Designing a nanobody against a DUF2187 protein

How does a binder grip a surface that is partly greasy and partly charged? The DUF2187 domain-containing protein from Tetragenococcus halophilus poses this problem, with hydrophobic side chains and lysines on its strands, and a tyrosine, amides and aspartates in the adjoining loops. Covering polar groups strips away their water, a cost that new interactions must repay.

Target sequence: MIQEKIHVGGLNFDKPKPTVSKKKGIKLGDICRAKSEMFSGWLRCEVVKLYQNAAMVKIIACRNPQDDVVQHELDDVAIVRIRDLTVLKEVS

Starting nanobody: QVQLQESGGGLVQPGGSLRLSCAASGDFASVTGVGWYRQAPGHQRELVAVKFPGGMTDYTESVKGRFTISRDNARKMVYLQMNSLKPEDTAVYYCNADRVLRDGDYFRVYEYWGQGTQVTVSS

The two are predicted to dock like this:
Amino acid sequence: MIQEKIHVGGLNFDKPKPTVSKKKGIKLGDICRAKSEMFSGWLRCEVVKLYQNAAMVKIIACRNPQDDVVQHELDDVAIVRIRDLTVLKEVS
Amino acid sequence: QVQLQESGGGLVQPGGSLRLSCAASGDFASVTGVGWYRQAPGHQRELVAVKFPGGMTDYTESVKGRFTISRDNARKMVYLQMNSLKPEDTAVYYCNADRVLRDGDYFRVYEYWGQGTQVTVSS
Repeated sequence: MIQEKIHVGGLNFDKPKPTVSKKKGIKLGDICRAKSEMFSGWLRCEVVKLYQNAAMVKIIACRNPQDDVVQHELDDVAIVRIRDLTVLKEVS
Repeated sequence: QVQLQESGGGLVQPGGSLRLSCAASGDFASVTGVGWYRQAPGHQRELVAVKFPGGMTDYTESVKGRFTISRDNARKMVYLQMNSLKPEDTAVYYCNADRVLRDGDYFRVYEYWGQGTQVTVSS
């Protein structure tokens, strides 16, 4: 299991619950195509955290090879707008 | 590790303003996002505001135009300026930071939280 751990600072907290984005039905773990101004081409990514209108994604691959350097510099993490995500249906 | 401590909560009249502060210690430069969440009695914790590297911000709709998140990297501080406060804003406010670590083939997201500071908007 890839862990999603929290560090609790002194008191017991309820974790924020994951929510499905109402804008596109996007949920944690979805594999998506994303665009972002930090990259020249599209990204294939996994949604790892949802905010109100933004998402944190793990970059799986960059369509444009020149973006591989940016992906590496960001340690495979990007912040993208939820509106710029498209859920990828698994296709053989 | 990152430790977070909030301050600046209190009692304020409707229409008033309050500024929350969050002092960070530890490896603050490595966090990906910093933000504020709040929890009212009988409700789940909800996002209020988050600020990302590069300046992108995200707010819940009920606070847009009234609340402003800011970050001072030199002082390791995160702020929430709250204007035009309403009774509905009454809650415990929590500072939050996200840190991403890559550990070999694993990708891990850590969430850090402060203890909370009470904000009460009442006559």

All structures and binding effects here are computed, and only experiments could confirm them. Numbering is sequential along each chain, with no antibody scheme. Mutated residues always belong to the binder, and the partners they touch belong to the target.

We begin with Arg102His and Arg108Tyr in CDR3. Arg102 forms a salt bridge with Asp76, while Arg108 has no steady partner. Following these mutations, the target is predicted to be bound about as well as by the starting design, which we keep. In a shifted pose, His102 lies against Asp75 and Asp76 and hydrogen-bonds to the Asp75 backbone, while Tyr108 meets His7. These contacts may offset the lost bridge.

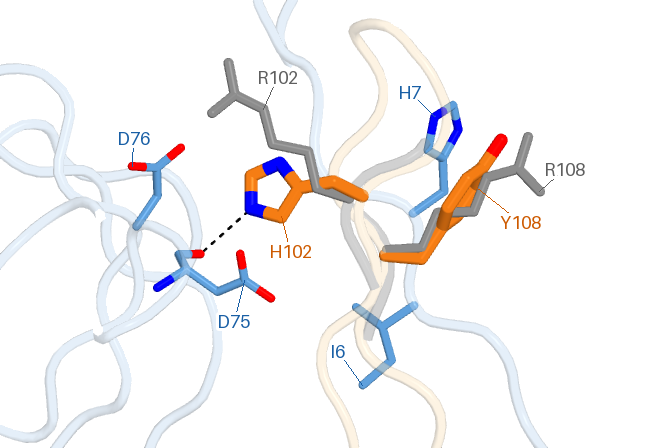
Arg102His and Arg108Tyr near target His7, Asp75 and Asp76, with the old binder laid onto the new pose, old side chains gray, new ones orange and target residues blue. Each close-up shows one of several predicted models, with close polar atoms joined by dashes; the discussion ignores those that don't recur across predictions.

Next come Asp98Thr and Glu111Asn, both in CDR3. Each original acid forms a salt bridge with Lys49, and Asp98 also hydrogen-bonds to Tyr51. The computed verdict is strongly detrimental. No reliable pose emerges, perhaps because Lys49 loses both counter-charges, though we cannot apportion the blame.

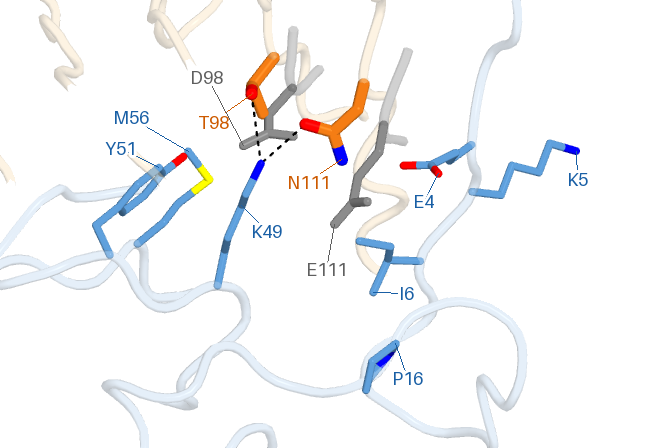
Asp98Thr and Glu111Asn near target Lys49 and Tyr51.

Round three combines Phe52Leu and Tyr110Glu. Phe52, in CDR2, rests against Tyr51, Ala54 and Ile79; Tyr110 has no lasting contact. Modelled binding moves downward. The binder shifts and its Pro53 reaches Ile79, but Leu52 misses Ala54 and Glu110 finds no partner. Leucine may fill this hydrophobic patch less well than a ring.

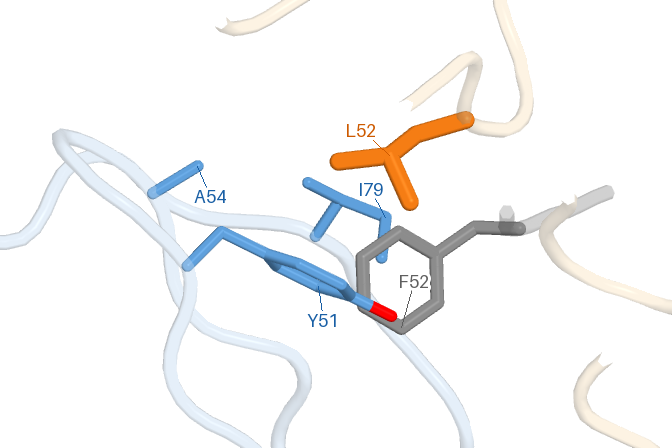
Phe52Leu beside target Tyr51, Ala54 and Ile79.

Now consider Asp58Phe with Tyr112Phe. Asp58, in CDR2, hydrogen-bonds to the backbone of Gln52, Asn53 and Ala54 and to the Asn53 side chain, while Tyr112 touches His7. This binder is expected to engage the target far less tightly than the best design so far. It has no dependable pose. Phenylalanine cannot reproduce the aspartate's hydrogen bonds, making Asp58Phe the likelier cause.

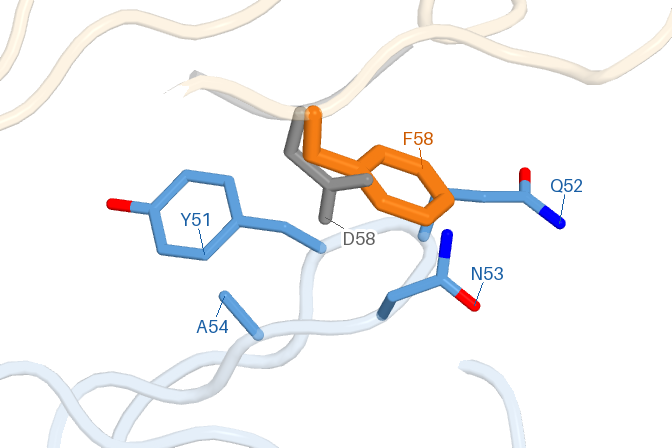
Asp58Phe, laid onto the earlier pose, beside target Tyr51, Gln52, Asn53 and Ala54.

Tyr106Leu replaces a CDR3 ring that leans on Ile2. Predicted binding is on par with the best design so far. Leu106 only grazes Ile2, suggesting that this contact contributes little.

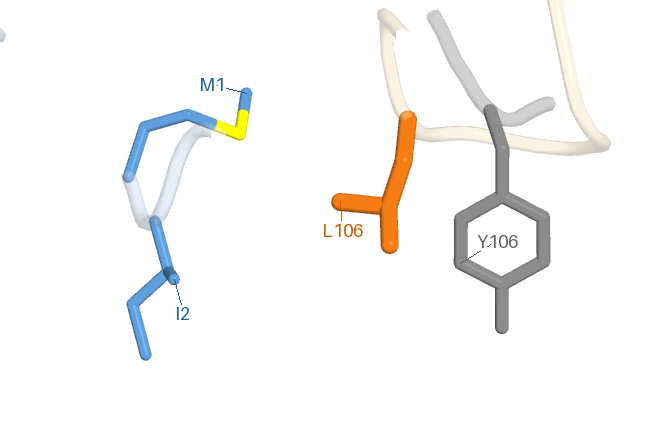
Tyr106Leu near target Met1 and Ile2.

Round six pairs Thr32Ala with Asn96Tyr. Thr32, in CDR1, sits against Met56 and Ile79, and Asn96 brushes Lys49. The target is predicted to be bound about as well as before. As the pose shifts, Ala32 hardly reaches Met56 and the binder's Val100 leaves Val77, but Tyr96 hydrogen-bonds to Lys49. Losses and gains may cancel.

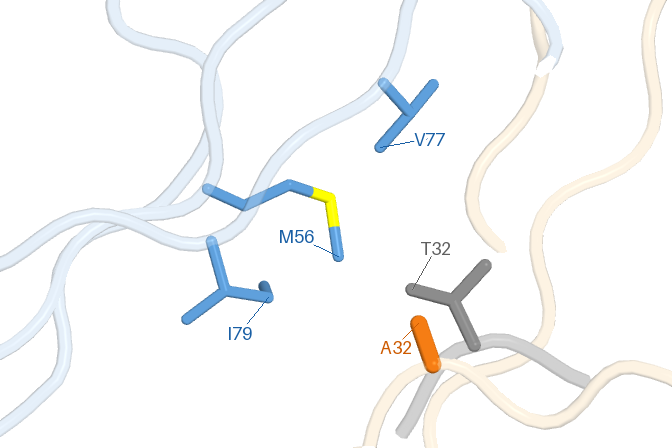
Thr32Ala near target Met56, Val77 and Ile79.

Asp98Phe with Arg108Tyr changes the acid that holds Lys49 and Tyr51, along with an arginine lacking a partner. The model judges the pair highly detrimental and cannot place the binder with confidence. Since Tyr108 was tolerated in round one, suspicion falls on putting a hydrophobic ring where the lysine had a counter-charge.

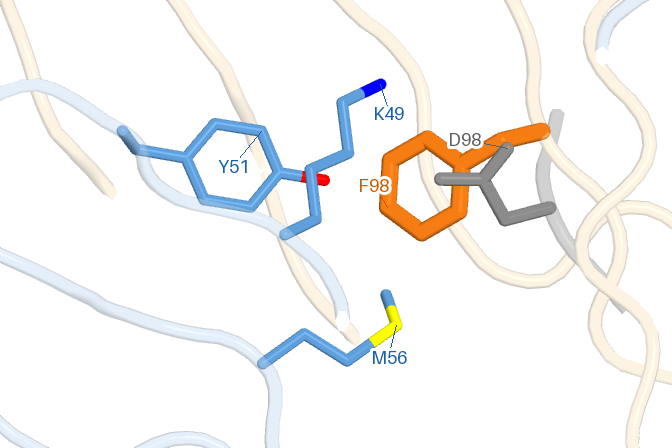
Asp98Phe near target Lys49, Tyr51 and Met56.

Thr32Lys and Arg102Ala alter the contact with Met56 and Ile79 and the bridge to Asp76, respectively. Modelled binding moves neither up nor down. Lys32 forms a salt bridge with Asp75, Ala102 skims that same residue, and the shifted binder's Phe52 loses Ala54. One bridge to the acidic loop may stand in for another.

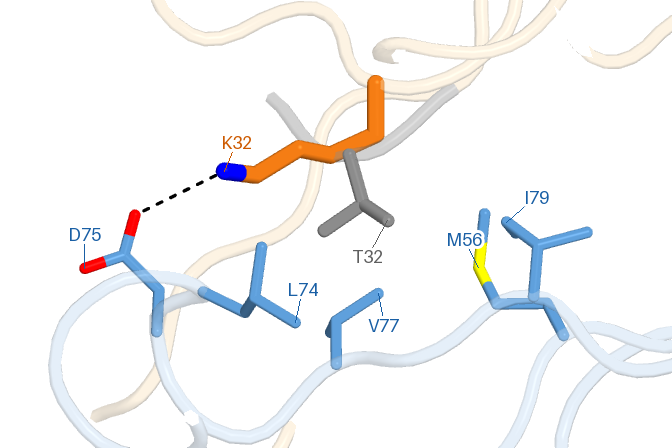
Thr32Lys near target Met56, Asp75 and Ile79.

Round nine makes Arg102Tyr and Phe107Asn. Arg102 pairs with Asp76, while Phe107, in CDR3, covers Val48, Lys58 and Val77. This binder is predicted to hold the target less tightly. The pose changes, leaving Tyr102 without a steady partner and Asn107 scarcely touching Lys58. Other substitutions at 102 were tolerated, so the lost hydrophobic cover is the more plausible explanation.

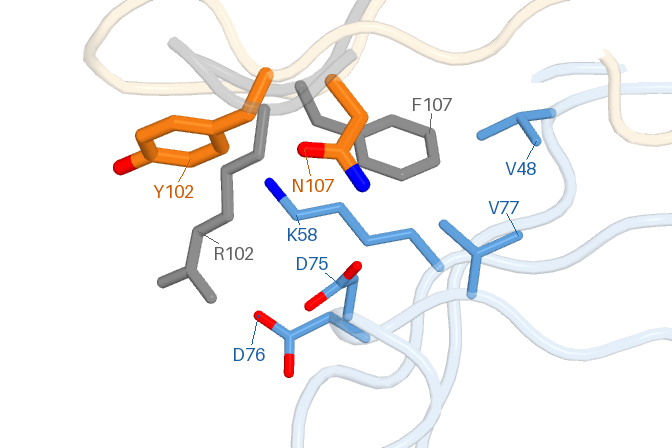
Arg102Tyr and Phe107Asn near target Val48, Lys58, Asp76 and Val77.

Asp98Asn, made alone, turns the acid facing Lys49 and Tyr51 into an amide. Computed binding is far weaker than for the best design so far, with no trustworthy pose. Asparagine keeps nearly the same shape and can still hydrogen-bond, so the negative charge appears to be what matters, consistent with the threonine and phenylalanine variants.

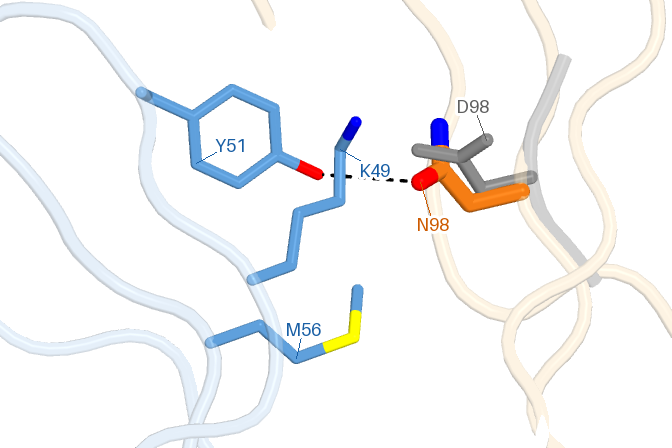
Asp98Asn near target Lys49, Tyr51 and Met56.

Thr32Ile changes only the threonine lying against Met56 and Ile79. The target is now predicted to be bound better, and this becomes the best design so far. Ile32 keeps both partners, and the binder's Glu111 gains contact with His7. Isoleucine is branched like threonine but larger and nonpolar, so it probably suits these greasy neighbors better. The alanine and lysine variants, which gave up this packing, brought no gain.

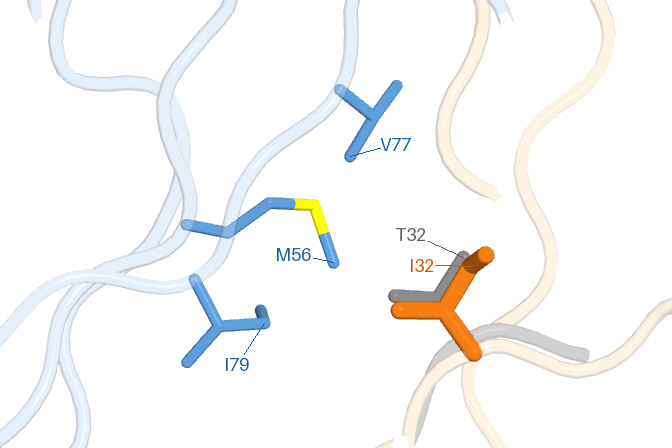
Thr32Ile beside target Met56, Val77 and Ile79.

On that background we try Tyr106Phe and Glu111Ile. Tyr106 now just brushes Ile2, while Glu111 bridges to Lys49 and hydrogen-bonds to His7 and, backbone to backbone, to Val8. The computed verdict is detrimental. Phe106 has no stable contact, Ile111 trades those polar links for Ile6, and the binder's Tyr110 loses Val8. Disruption along this stretch of the target may explain the decline.

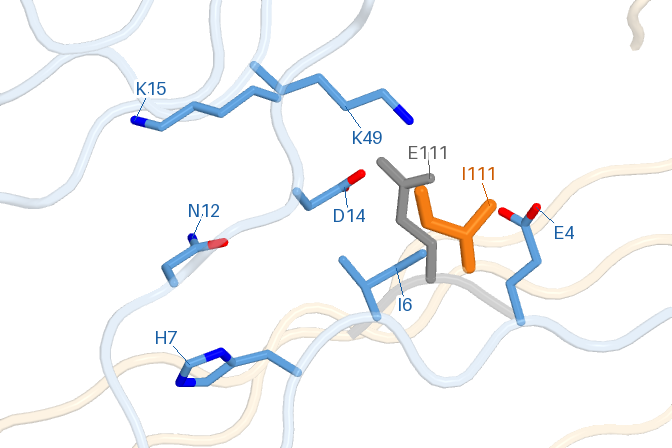
Glu111Ile near target Ile6, His7 and Lys49.

Round thirteen introduces Arg102Ser and Tyr110Val, where Arg102 bridges to Asp76 and Tyr110 lies against Val8. Modelled binding moves upward, and both mutations are carried forward. Ser102 touches Asp75 and hydrogen-bonds to Asp76, while Val110 meets Ile6. The binder's Phe107 gains Asp76, though its Ile32 loses Met56 and its Glu111 loses His7. Smaller side chains may let CDR3 settle more comfortably, but neither mutation can be credited alone.

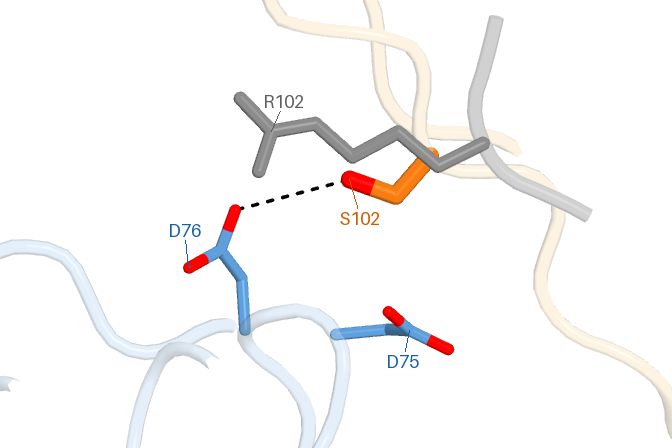
Arg102Ser beside target Asp75 and Asp76.

Next are Tyr59Asn and Phe107Asp. Tyr59, in CDR2, skims Gln52 and Asn53, while Phe107 covers Val48, Lys58, Asp76 and Val77. The binder is expected to engage the target far less tightly. Asn59 makes the same faint contacts, and Asp107 forms a salt bridge with Lys58 but abandons the valines. The pose shifts, with some packing gained elsewhere, while the binder's Ser102 loses the acidic loop and its Val109 loses Met56. A salt bridge seems a poor substitute for the ring.

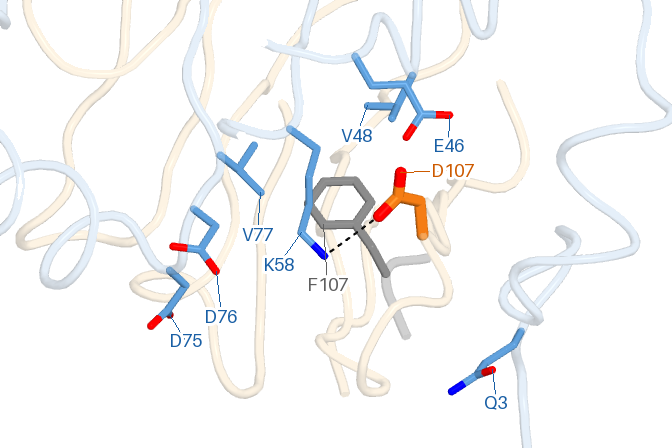
Phe107Asp near target Val48, Lys58, Asp76 and Val77.

Phe52Ile and Asn96Asp replace the ring against Tyr51, Ala54 and Ile79 and the amide that brushes Lys49. Predicted binding is much weaker than for the best design so far, and no convincing pose is found. As with leucine, an aliphatic residue may fit poorly at 52, although the added acid could also be responsible.

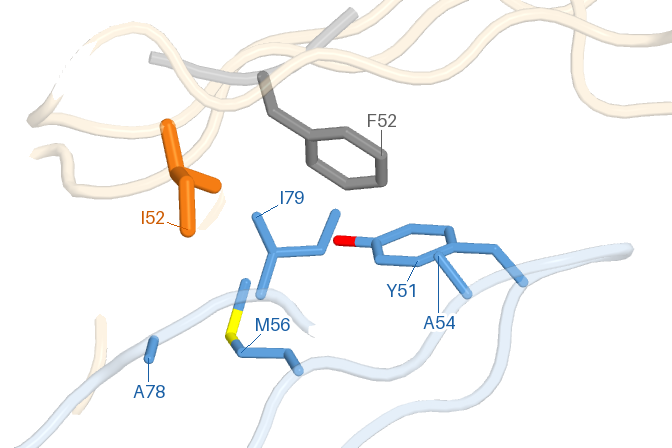
Phe52Ile near target Tyr51, Ala54 and Ile79.

Round sixteen combines Gly33Ala, at a CDR1 position without steady contact, and Phe107Trp, at the ring covering Val48, Lys58, Asp76 and Val77. The target is predicted to be bound better, so we keep both. Trp107 retains those partners and adds a hydrogen bond to the Asp75 backbone, while Ala33 lightly touches Tyr51. In the adjusted pose, the binder's Met56 meets Ile79 and its Ser102 lets go of the acidic loop. Tryptophan plausibly helps by offering both a broad nonpolar face and an NH donor, though alanine may contribute too.

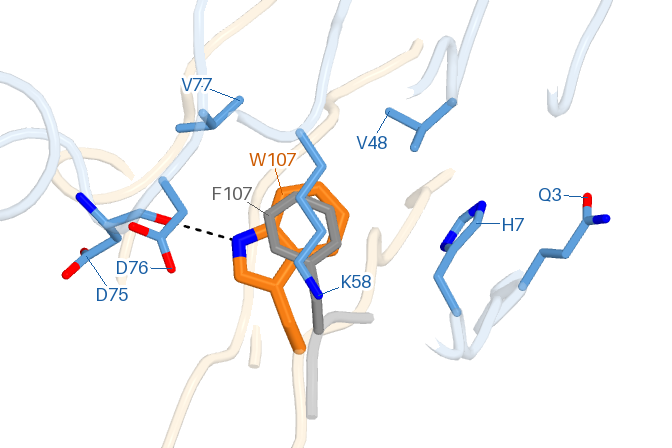
Phe107Trp near target Val48, Lys58, Asp75, Asp76 and Val77.

Ser102His and Arg108Ala change a serine now without a partner and an arginine that grazes Ile6. The model finds them inconsequential, and neither is kept. The pose shifts, His102 rests against Asp75, and Ala108 has no lasting contact. Both positions appear peripheral in this design.

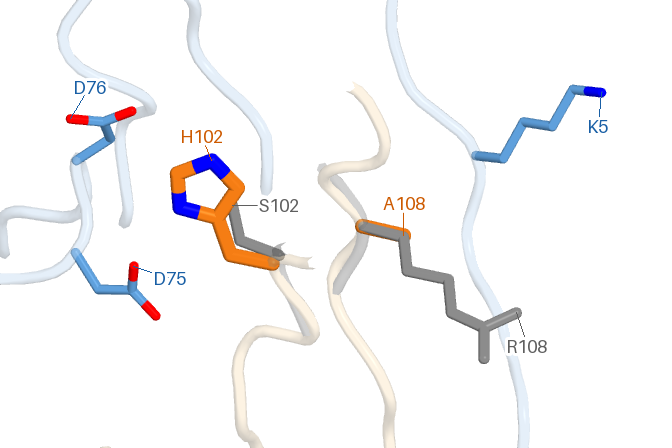
Ser102His and Arg108Ala near target Lys5, Asp75 and Asp76, with the old binder laid onto the new pose.

Tyr59Glu and Glu111Ser alter a faint contact with Gln52 and a salt bridge with Lys49. Modelled binding moves neither up nor down, so the best design so far stands. In a shifted pose, Glu59 still only brushes Gln52, and Ser111 hardly reaches Lys49. This bridge thus seems dispensable here, and its loss alone may not explain the decline in round twelve.

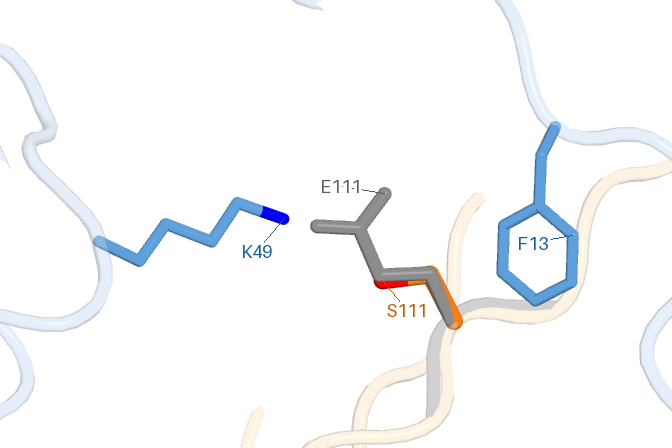
Glu111Ser near target Phe13 and Lys49, with the old binder laid onto the new pose.

The best design overall comes from round sixteen and carries Thr32Ile, Gly33Ala, Arg102Ser, Phe107Trp and Tyr110Val. It is predicted to bind far better than the starting nanobody, with a confidently modelled interface.

Final sequence: QVQLQESGGGLVQPGGSLRLSCAASGDFASVIAVGWYRQAPGHQRELVAVKFPGGMTDYTESVKGRFTISRDNARKMVYLQMNSLKPEDTAVYYCNADRVLSDGDYWRVVEYWGQGTQVTVSS

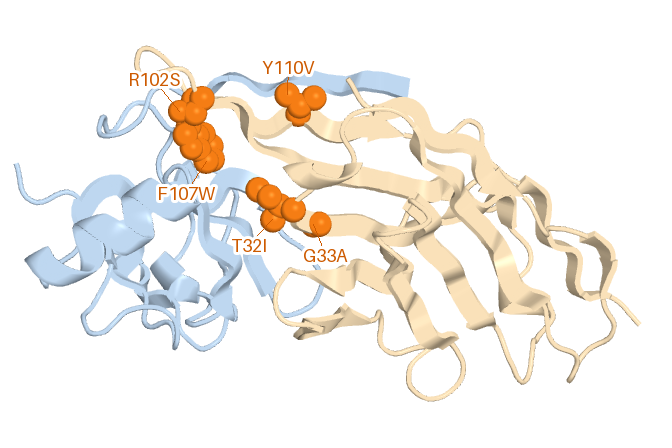
The final complex, with the target pale blue, the binder pale orange and side chains that differ from the start as orange spheres.

What does this target want? The predictions favor polar anchors with nonpolar packing around them. Binder Asp98 supplies a negative charge to the target's Lys49 and a hydrogen bond to Tyr51, while binder Asp58 grips the backbone from Gln52 to Ala54. Packing is best served by isoleucine at binder position 32, against Val77 and Ile79, phenylalanine at 52, against Tyr51, Ala54 and Ile79, and a large aromatic at 107, over Val48, Lys58 and Val77. The binder's Leu47, Val50, Met56, Val100 and Val109 complete this surface, though they were never varied.

Binder positions 59, 102, 106 and 108 appear more forgiving, and 111 can accept serine. The predictions argue most directly against neutralizing Asp98. On the evidence of paired mutations, they also discourage a hydrophobic residue at 58 or 111, an aliphatic one at 52, and a small polar or acidic one at 107, even when it gains a salt bridge.